# Mutating a nanobody against a bacterial nucleotidyltransferase

The surface this nanobody covers on its target, a bacterial nucleotidyltransferase, consists mainly of two helical stretches and their neighboring loops. One stretch offers arginines, a histidine and a leucine. The other carries aromatic side chains and follows an acidic loop.

Target sequence: MSSASPMNTPEIIQAISPLIDTFDRFNIPYFIGGSVASSIHGRRRATQDVDIVAAIQRHHVQALVKVLENDYYIDGAMIRGAILNQSSFNMLHNDTGVKVDVFVLKSSDFARHELGRAREEVIEQGSRSFYVASPEDVILTKLNWWKMGGGISTRQWNDIVEVIKRTGDALDTVYLRQFAPHLGVTDILEQVLIDAGR

Starting nanobody: QVKLEESGGGLVQAGGSLRLSCAASGSISSINSVGWFRQAPGKEREFVADIIWKFGVPYYADSVKGRFTIYRDNYKNTVYLQMNSLKPEDTAVYYCNAIGIESLPQYWGQGTQVTVSS

Computed backbone of the complex, before any changes:
């Protein structure tokens, strides 16, 4: 059944709060990425999934599953596989049906900078704060996803343009240009900067 | 500006241990990561280990994994490199390095000599 509103900020917060509370309890660093992060830094739009990057290690898995299985459909074998391959696993929040995609933090130079640059943000007034990818890292990662998706999504491109416009003079273009080659997005970074009036 | 002051180098026999210290001062809230590089005579400077300042997440070069441990003391704004099971090939000048968040400035310490004898 499709929801009447594809993105509902209280529903998103409800879906991720038990997970993030657990990450905090276990001292697992994390940040929110993807379309939730681009909505925070740019123009809000509906999204159906939540993307989280987390520094999960193998010794966390048993405790994570035990704590989180009360609130989520979660599979320890998938988590262990994701850790081994520096890939991802998904979870389904039982009460909301929200899908949460969790990406294991990679050991690359870019991933280390991404985590160190994550910002505490309040997504909805009166709720707890969450770590969220910086505007620059949202731009870089969404450019990479856009490229991998065939380079045709106007919606994803416009998300990036809106982050650039909203960030304005605070945008760190030195950082963007330093890391664009690491993701193979140098040319499309320059194009999206032009499209944003930069 | 970030200032880095290293200490803890010295002479040690193979199999021994040393702990290097790197004390950071100045604009420390602007630091993304702190770590060590090393340079043996006639060789290029190579990465050893670093730690993400905010979260304490360490990273290691393959050549030192399992022997070296990097960690931060939050009270002292100091990063330590515990070097165990030292080998003669670990002999080098060890440089503390910090990378800043905004536009990726790099800061370097003066270097401290580590010499591992057979």
């Amino acid at each position: 059944m499709s929801s009447a509103s594809p993105m509902n900020t209280p529903e998103i917060i409800q879906a991720i709060s038990p997970l993030i509370d657990t990450f905090d309890r276990f001292n697992i660093p994390y940040f929110i990425g993807g379309s939730v992060a681009s909505s925070i830094h740019g123009r809000r739009r509906a999204t159906q999934d939540v993307d989280i990057v987390a520094a999960i290690q193998r010794h966390h898995v048993q405790a994570l599953v035990k704590v989180l299985e009360n609130d989520y459909y979660i599979d320890g074998a998938m988590i262990r596989g994701a850790i081994l391959n520096q890939s991802s696993f998904n979870m389904l929040h039982n009460d909301t049906g929200v899908k949460v995609d969790v990406f294991v933090l990679k050991s690359s130079d870019f991933a280390r900078h991404e985590l160190g640059r994550a910002r505490e943000e309040v997504i909805e007034q009166g709720s707890r704060s969450f770590y969220v990818a910086s505007p620059e890292d949202v731009i870089l990662t969404k450019l990479n996803w856009w490229k991998m998706g065939g380079g045709i999504s106007t919606r994803q491109w416009n998300d990036i343009v809106e982050v650039i416009k909203r960030t304005g003079d605070a945008l760190d273009t030195v950082y963007l240009r330093q890391f664009a080659p690491h993701l193979g997005v140098t040319d499309i970074l320059e194009q999206v900067l032009i499209d944003a009036g930069r | 500006q970030v200032k880095l002051e290293e200490s803890g180098g010295g002479l040690v026999q193979a199999g021994g241990s040393l702990r290097l210290s790197c004390a950071a001062s100045g604009s420390i809230s602007s630091i993304n990561s702190v770590g060590w590089f090393r340079q043996a005579p006639g060789k290029e400077r190579e990465f050893v280990a670093d730690i993400i300042w905010k979260f304490g997440v360490p990273y290691y070069a393959d050549s030192v994994k399992g022997r070296f441990t990097i960690y931060r003391d939050n009270y002292k704004n100091t990063v330590y490199l515990q070097m165990n099971s030292l080998k003669p090939e670990d002999t080098a000048v060890y440089y503390c390095n910090a990378i800043g968040i905004e536009s990726l400035p790099q800061y370097w310490g003066q270097g401290t000599q580590v010499t591992v004898s057979s």

Numbering runs sequentially along each chain, without an antibody numbering scheme. The structures here are computed rather than measured, so every effect on binding is a prediction.

At the start, the nanobody's CDR1 and CDR2 meet the target around R112 to A118, while CDR3 reaches across to the target's D172, Y175 and F179. Each mutant is built on and compared with the working design, meaning the best one so far. All mutations are in the nanobody and come in pairs, which limits what can be pinned on either partner.

## N32->L/S33->I

Predicted affinity rises with N32->L/S33->I. In CDR1, leucine keeps the asparagine's contacts with the target's H113 and G116 and also reaches R117. S33 has no consistent partner, whereas isoleucine lies against H113, plausibly giving that ring a useful nonpolar neighbor.

Elsewhere, the nanobody's L104 gains contact with H113, while its V57, I99 and I101 lose some packing. Both mutations enter the working design.

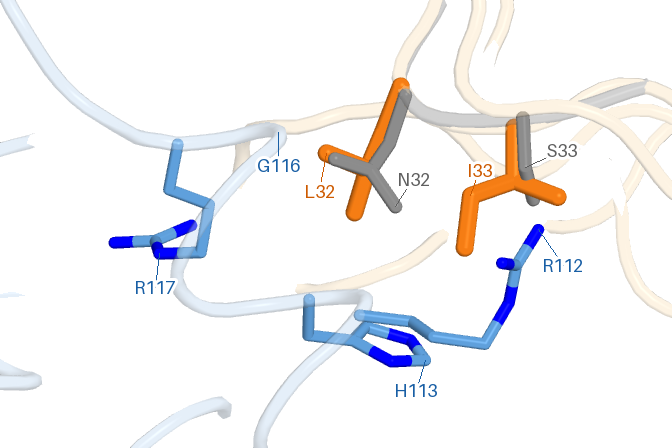
N32->L/S33->I near target R112, H113, G116 and R117, with old side chains in gray, new ones in orange and target residues in blue. Only one of the repeated predictions is pictured each time, with dashes for its possible hydrogen bonds; the text follows the consensus of the predictions, so the two can differ.

## Y59->H/E102->Q

With Y59->H/E102->Q, predicted affinity rises. Histidine in CDR2 rests against the target's R112, as tyrosine does. In CDR3, E102 only grazes the target's D172, another negative charge, while neutral glutamine settles against it. Relief of repulsion is a reasonable inference, although the histidine may contribute too. Both mutations are kept.

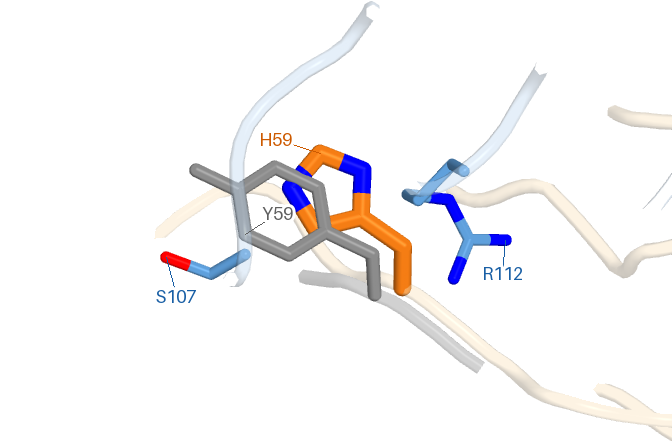
Y59->H beside target S107 and R112.

## I101->Y/S103->K

Predicted affinity falls sharply for I101->Y/S103->K, and the mutant cannot be placed reliably on the target. In the working design, the backbone of I101 hydrogen-bonds to the target's R117. S103 bonds to the target's D172 through both backbone and side chain, and touches V174. Lysine might seem a natural partner for aspartate, but it probably cannot reproduce the close fit of a short hydroxyl. The pair is dropped.

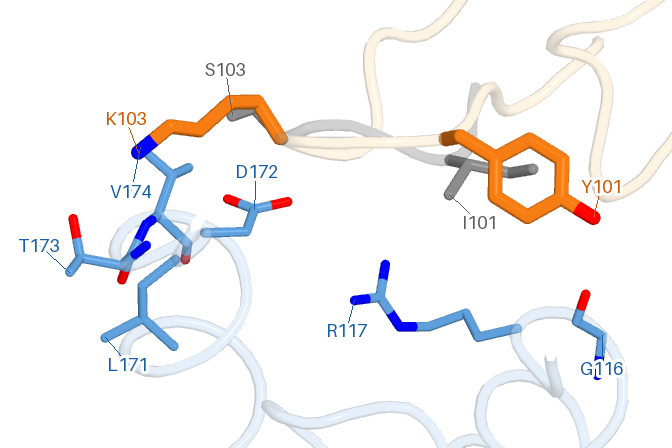
I101->Y/S103->K overlaid on the working design's pose, near target R117, D172 and V174.

## I52->Y/H59->A

I52->Y/H59->A brings a large fall in predicted affinity, with no dependable model of the complex. Both original CDR2 residues lean on the target's R112, and I52 also meets L115. Tyrosine may crowd that spot while alanine strips away a ring that covers the arginine. The working design stays as it is.

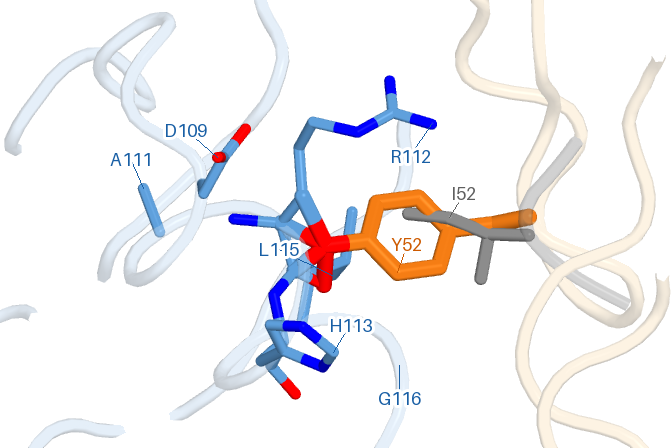
I52->Y among target R112, H113, L115 and G116.

## L32->D/S103->G

For L32->D/S103->G, predicted affinity falls steeply and the binding position becomes uncertain. Aspartate puts a charge where leucine lies across the target's H113, G116 and R117. Glycine removes the hydroxyl that bonds to the target's D172 and may loosen CDR3. Either could be costly, and neither is kept.

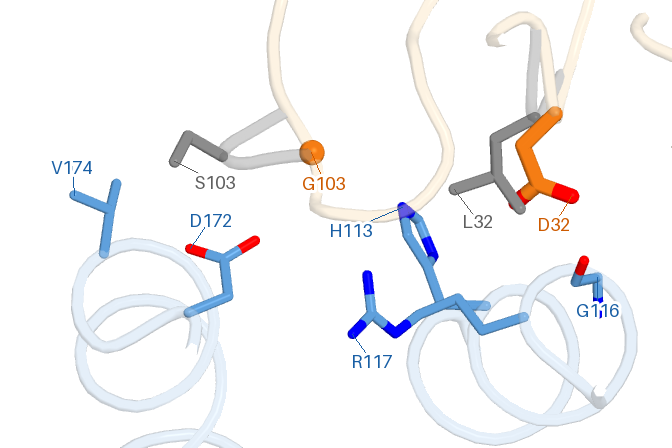
L32->D/S103->G overlaid on the working design's pose, near target H113, R117 and D172.

## I52->N/F55->H

Predicted affinity falls a long way with I52->N/F55->H, leaving no trustworthy docked structure. The nanobody's F55 normally sits among the target's P29, L115 and Y131, and I52 shares L115 with it. Making both residues polar presumably weakens this hydrophobic cluster, so the originals stay.

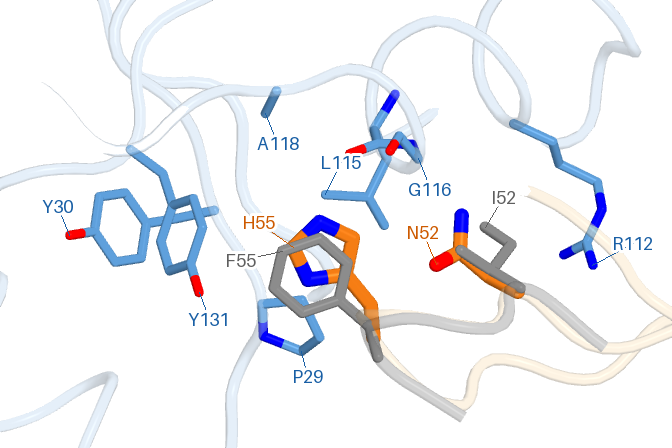
I52->N/F55->H overlaid on the working design's pose, near target P29, R112, L115 and Y131.

## V57->D/H59->Y

V57->D/H59->Y makes predicted affinity fall heavily, and the modeled placement is unreliable. V57 bonds to the target's R112 through its backbone, and H59 lies against the same arginine. Tyrosine at 59 is compatible with the starting complex, so suspicion rests more on aspartate, which brings a charge near the target's nonpolar L115. The mutant is set aside.

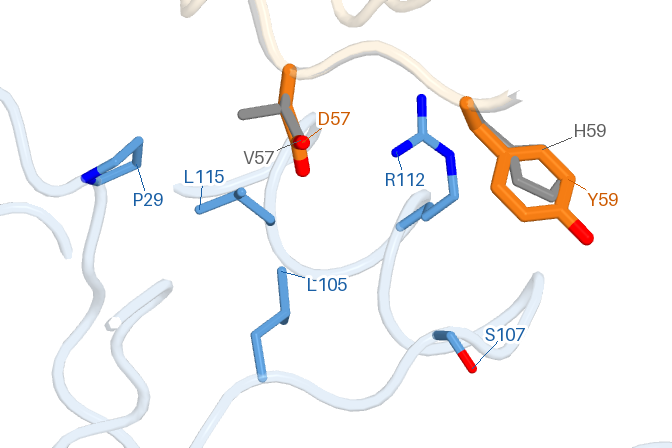
V57->D/H59->Y overlaid on the working design's pose, near target R112 and L115.

## L32->N/Q102->R

Predicted affinity rises for L32->N/Q102->R. The restored asparagine gives up leucine's contact with the target's R117, but now hydrogen-bonds to both the backbone and side chain of H113. Arginine keeps glutamine's contact with the target's D172 and adds a bond to the backbone of A170. A long, positive hydrogen-bond donor makes chemical sense beside this acidic loop.

The nanobody's I33 also packs against R112 and H113, and its I99 regains H113. Since leucine at 32 proves dispensable, the earlier gain may owe more to I33, though no mutant isolates it. This becomes the working design.

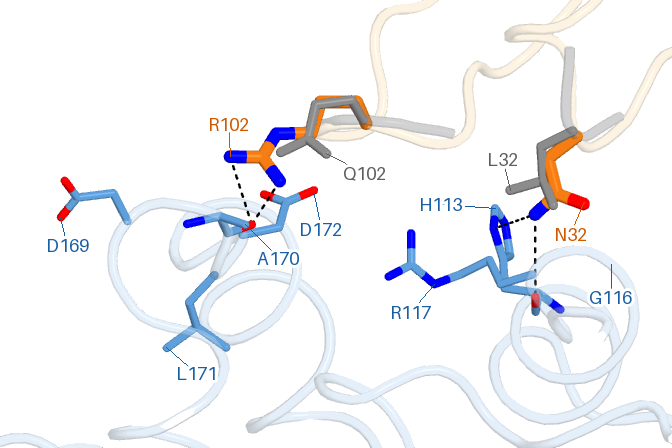
L32->N/Q102->R with target H113, G116, A170 and D172.

## F55->I/L104->F

With F55->I/L104->F, predicted affinity falls drastically and no convincing complex emerges. Isoleucine removes the ring that meets the target's P29, L115 and Y131. Phenylalanine enlarges the CDR3 residue that nestles against the target's Y175, Q178 and F179. Both replacements are hydrophobic, which suggests that shape matters at one or both sites. Neither is adopted.

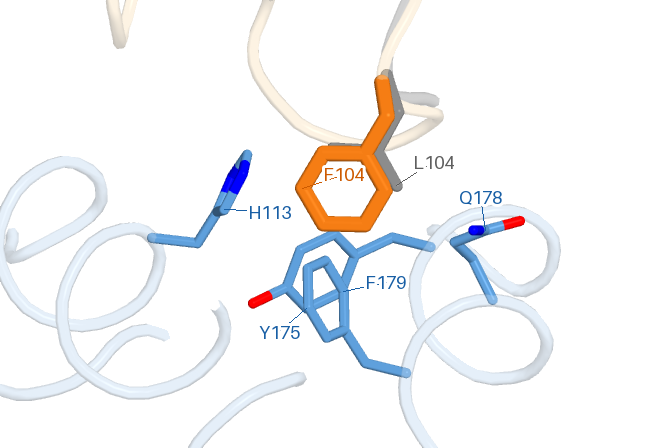
L104->F overlaid on the working design's pose, near target Y175, Q178 and F179.

## F55->Y/P58->F

A large fall in predicted affinity follows F55->Y/P58->F, whose position on the target is unresolved. Tyrosine adds a hydroxyl to the ring seated by the target's P29, L115 and Y131. P58 only brushes the target's R112, so its contacts explain little, but losing proline's rigidity could reshape CDR2. The working design is unchanged.

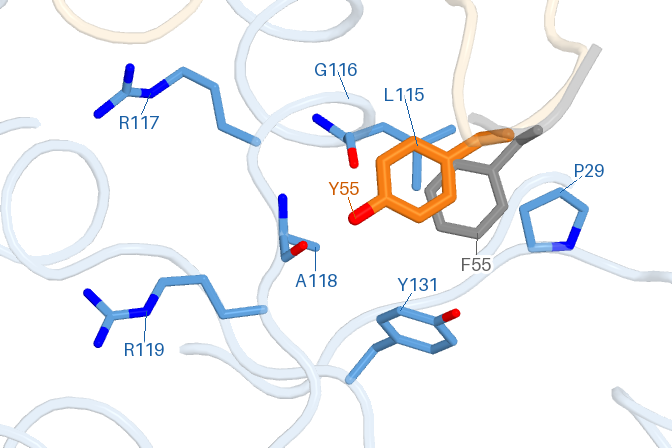
F55->Y overlaid on the working design's pose, near target P29, L115 and Y131.

## N32->L/L104->V

Predicted affinity falls with N32->L/L104->V. Leucine at 32 reaches the target's R117 again but forfeits the hydrogen bonds to H113, and the nanobody's I33 and I99 lose their packing there. Valine at 104 still touches the target's Y175 and Q178 but stops short of F179.

A new bond from the nanobody's K54 to the backbone of the target's G116 apparently does not compensate. Both mutations are discarded.

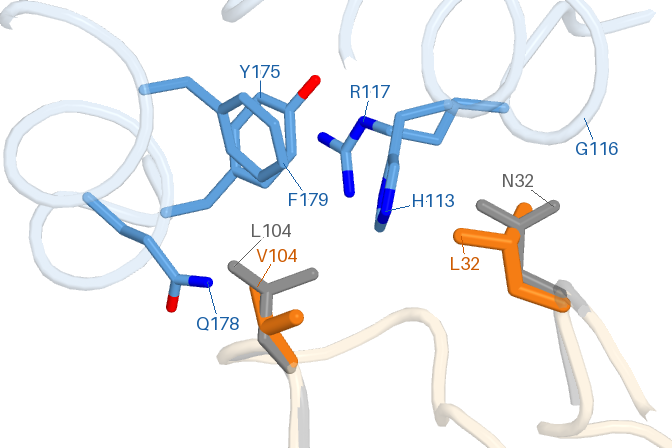
N32->L/L104->V with target H113, R117, Y175 and F179.

## S103->A/L104->A

S103->A/L104->A makes predicted affinity fall markedly. A103 keeps the backbone bond to the target's D172 and touches V174 and Y175, but has no hydroxyl for the side-chain bond. A104 makes no lasting contact with the target at all. Farther away, the nanobody's N32 loses its bond to the H113 side chain, and its I101 loses packing against R117.

The nanobody's R102 does gain a salt bridge to D172, but that seems a poor exchange for the grip these side chains provide. Serine and leucine remain.

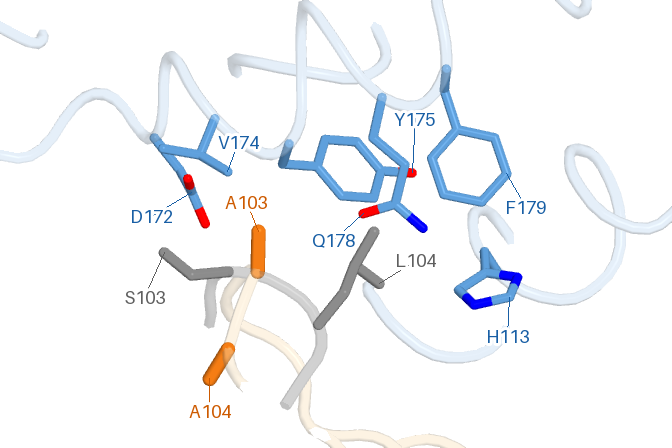
S103->A/L104->A with target D172, V174, Y175 and F179.

## F55->L/L104->W

For F55->L/L104->W, predicted affinity falls severely, without a credible binding arrangement. Leucine offers the target's P29, L115 and Y131 less surface than phenylalanine, while tryptophan may be too bulky for the space by Y175, Q178 and F179. This echoes F55->I/L104->F, and again the two effects cannot be separated. The pair is rejected.

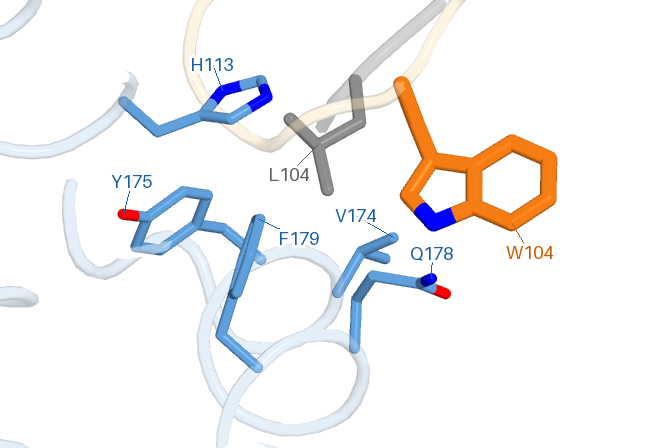
L104->W overlaid on the working design's pose, near target Y175, Q178 and F179.

## N32->H/H59->E

Predicted affinity falls for N32->H/H59->E. H32 still bonds to the side chain of the target's H113 and reaches R117, but lacks asparagine's bond to the H113 backbone. E59 keeps contact with the target's R112 and adds a salt bridge, perhaps of limited value because the nanobody's D50 already pairs with that arginine.

The nanobody's I33 loses R112 and H113, and its L104 trades Q178 for H113, while its K54 gains Y131. The disturbed CDR1 fit may outweigh the additions. Neither mutation is retained.

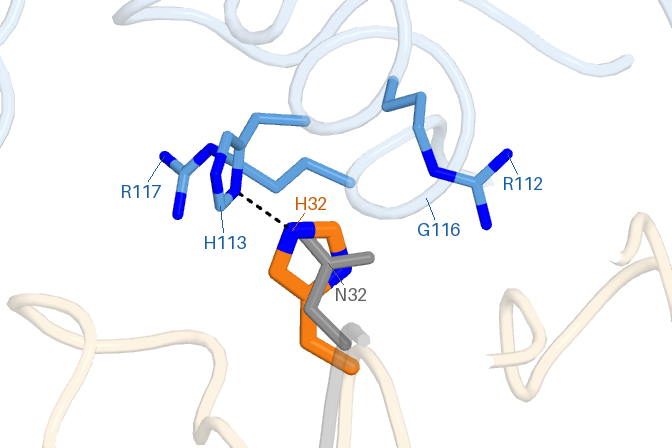
N32->H with target R112, H113, G116 and R117.

## I101->Y/R102->Y

With I101->Y/R102->Y, predicted affinity falls. Y101 preserves isoleucine's contacts with the target's R117 and bonds to the backbone of G116, as the nanobody's K54 now does too. Y102 stays against the target's D172 but gives up the positive charge and the bond to A170. The nanobody's N32 also loses its bond to the H113 backbone.

Tyrosine can evidently be accommodated at 101, which points toward lysine as the larger problem in I101->Y/S103->K. The working design stands.

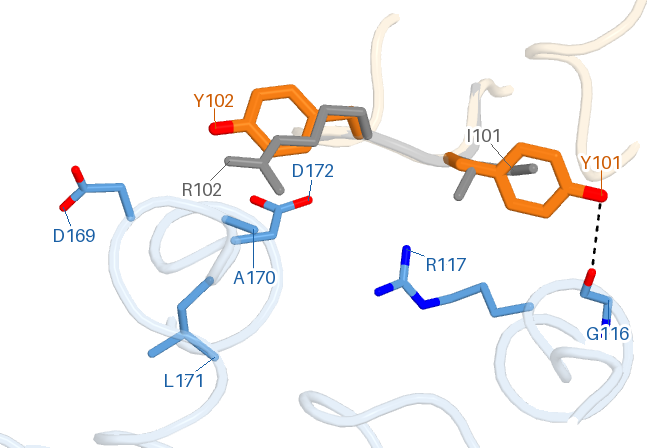
I101->Y/R102->Y with target G116, R117, A170 and D172.

## H59->Y/L104->S

Predicted affinity falls with H59->Y/L104->S. Tyrosine lies against the target's R112 much as histidine does. Serine hydrogen-bonds to the target's Q178 but abandons leucine's packing with Y175 and F179, which looks the likelier cost. The nanobody's N32 also loses its bonds to H113, and its I33 loses R112. These mutations are not carried forward.

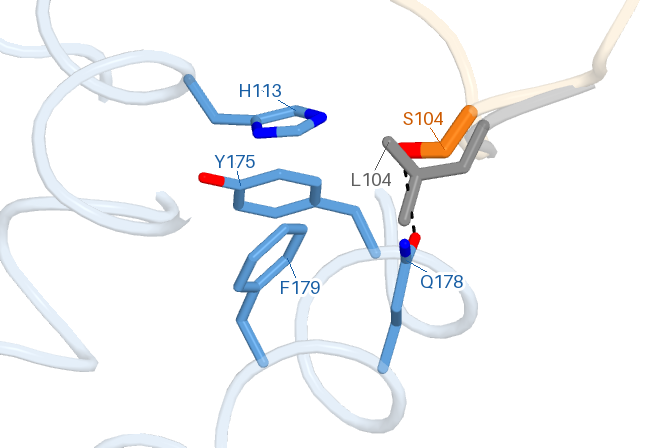
L104->S with target H113, Y175, Q178 and F179.

## What this target wants from a binder

The best design overall is the working design reached with L32->N/Q102->R. It differs from the start by S33->I/Y59->H/E102->R, has far higher predicted affinity, and its interface is modeled with confidence.

Final nanobody: QVKLEESGGGLVQAGGSLRLSCAASGSISSINIVGWFRQAPGKEREFVADIIWKFGVPHYADSVKGRFTIYRDNYKNTVYLQMNSLKPEDTAVYYCNAIGIRSLPQYWGQGTQVTVSS

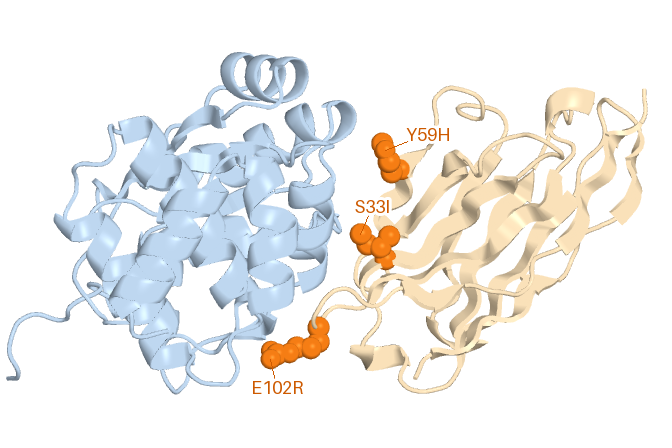
The whole final complex, with the target in pale blue, the nanobody in pale orange and side chains that differ from the start as orange spheres.

Around the target's R112 and H113, the predictions favor polar bonds backed by compact nonpolar packing. The nanobody's N32 bonds to H113, with I33 and I99 alongside. Its D50, never mutated here, forms a salt bridge to R112, which also meets H59 and the backbone of V57. For the patch formed by the target's P29, L115 and Y131, the favored residues are I52 and F55. Every mutant that changes either has much lower predicted affinity, though always with a second mutation present.

In CDR3, the predictions favor I101 against the target's R117, then arginine at 102 and a small hydroxyl at 103 for the loop around A170 and D172. Position 104 appears to need a medium-sized hydrophobic side chain, with leucine reaching the target's Y175, Q178 and F179 and all smaller and larger replacements appearing in poorer mutants.

The predictions argue against a negative charge facing D172, polar substitutions in the CDR2 hydrophobic cluster, and giving up close packing for an extra hydrogen bond or salt bridge.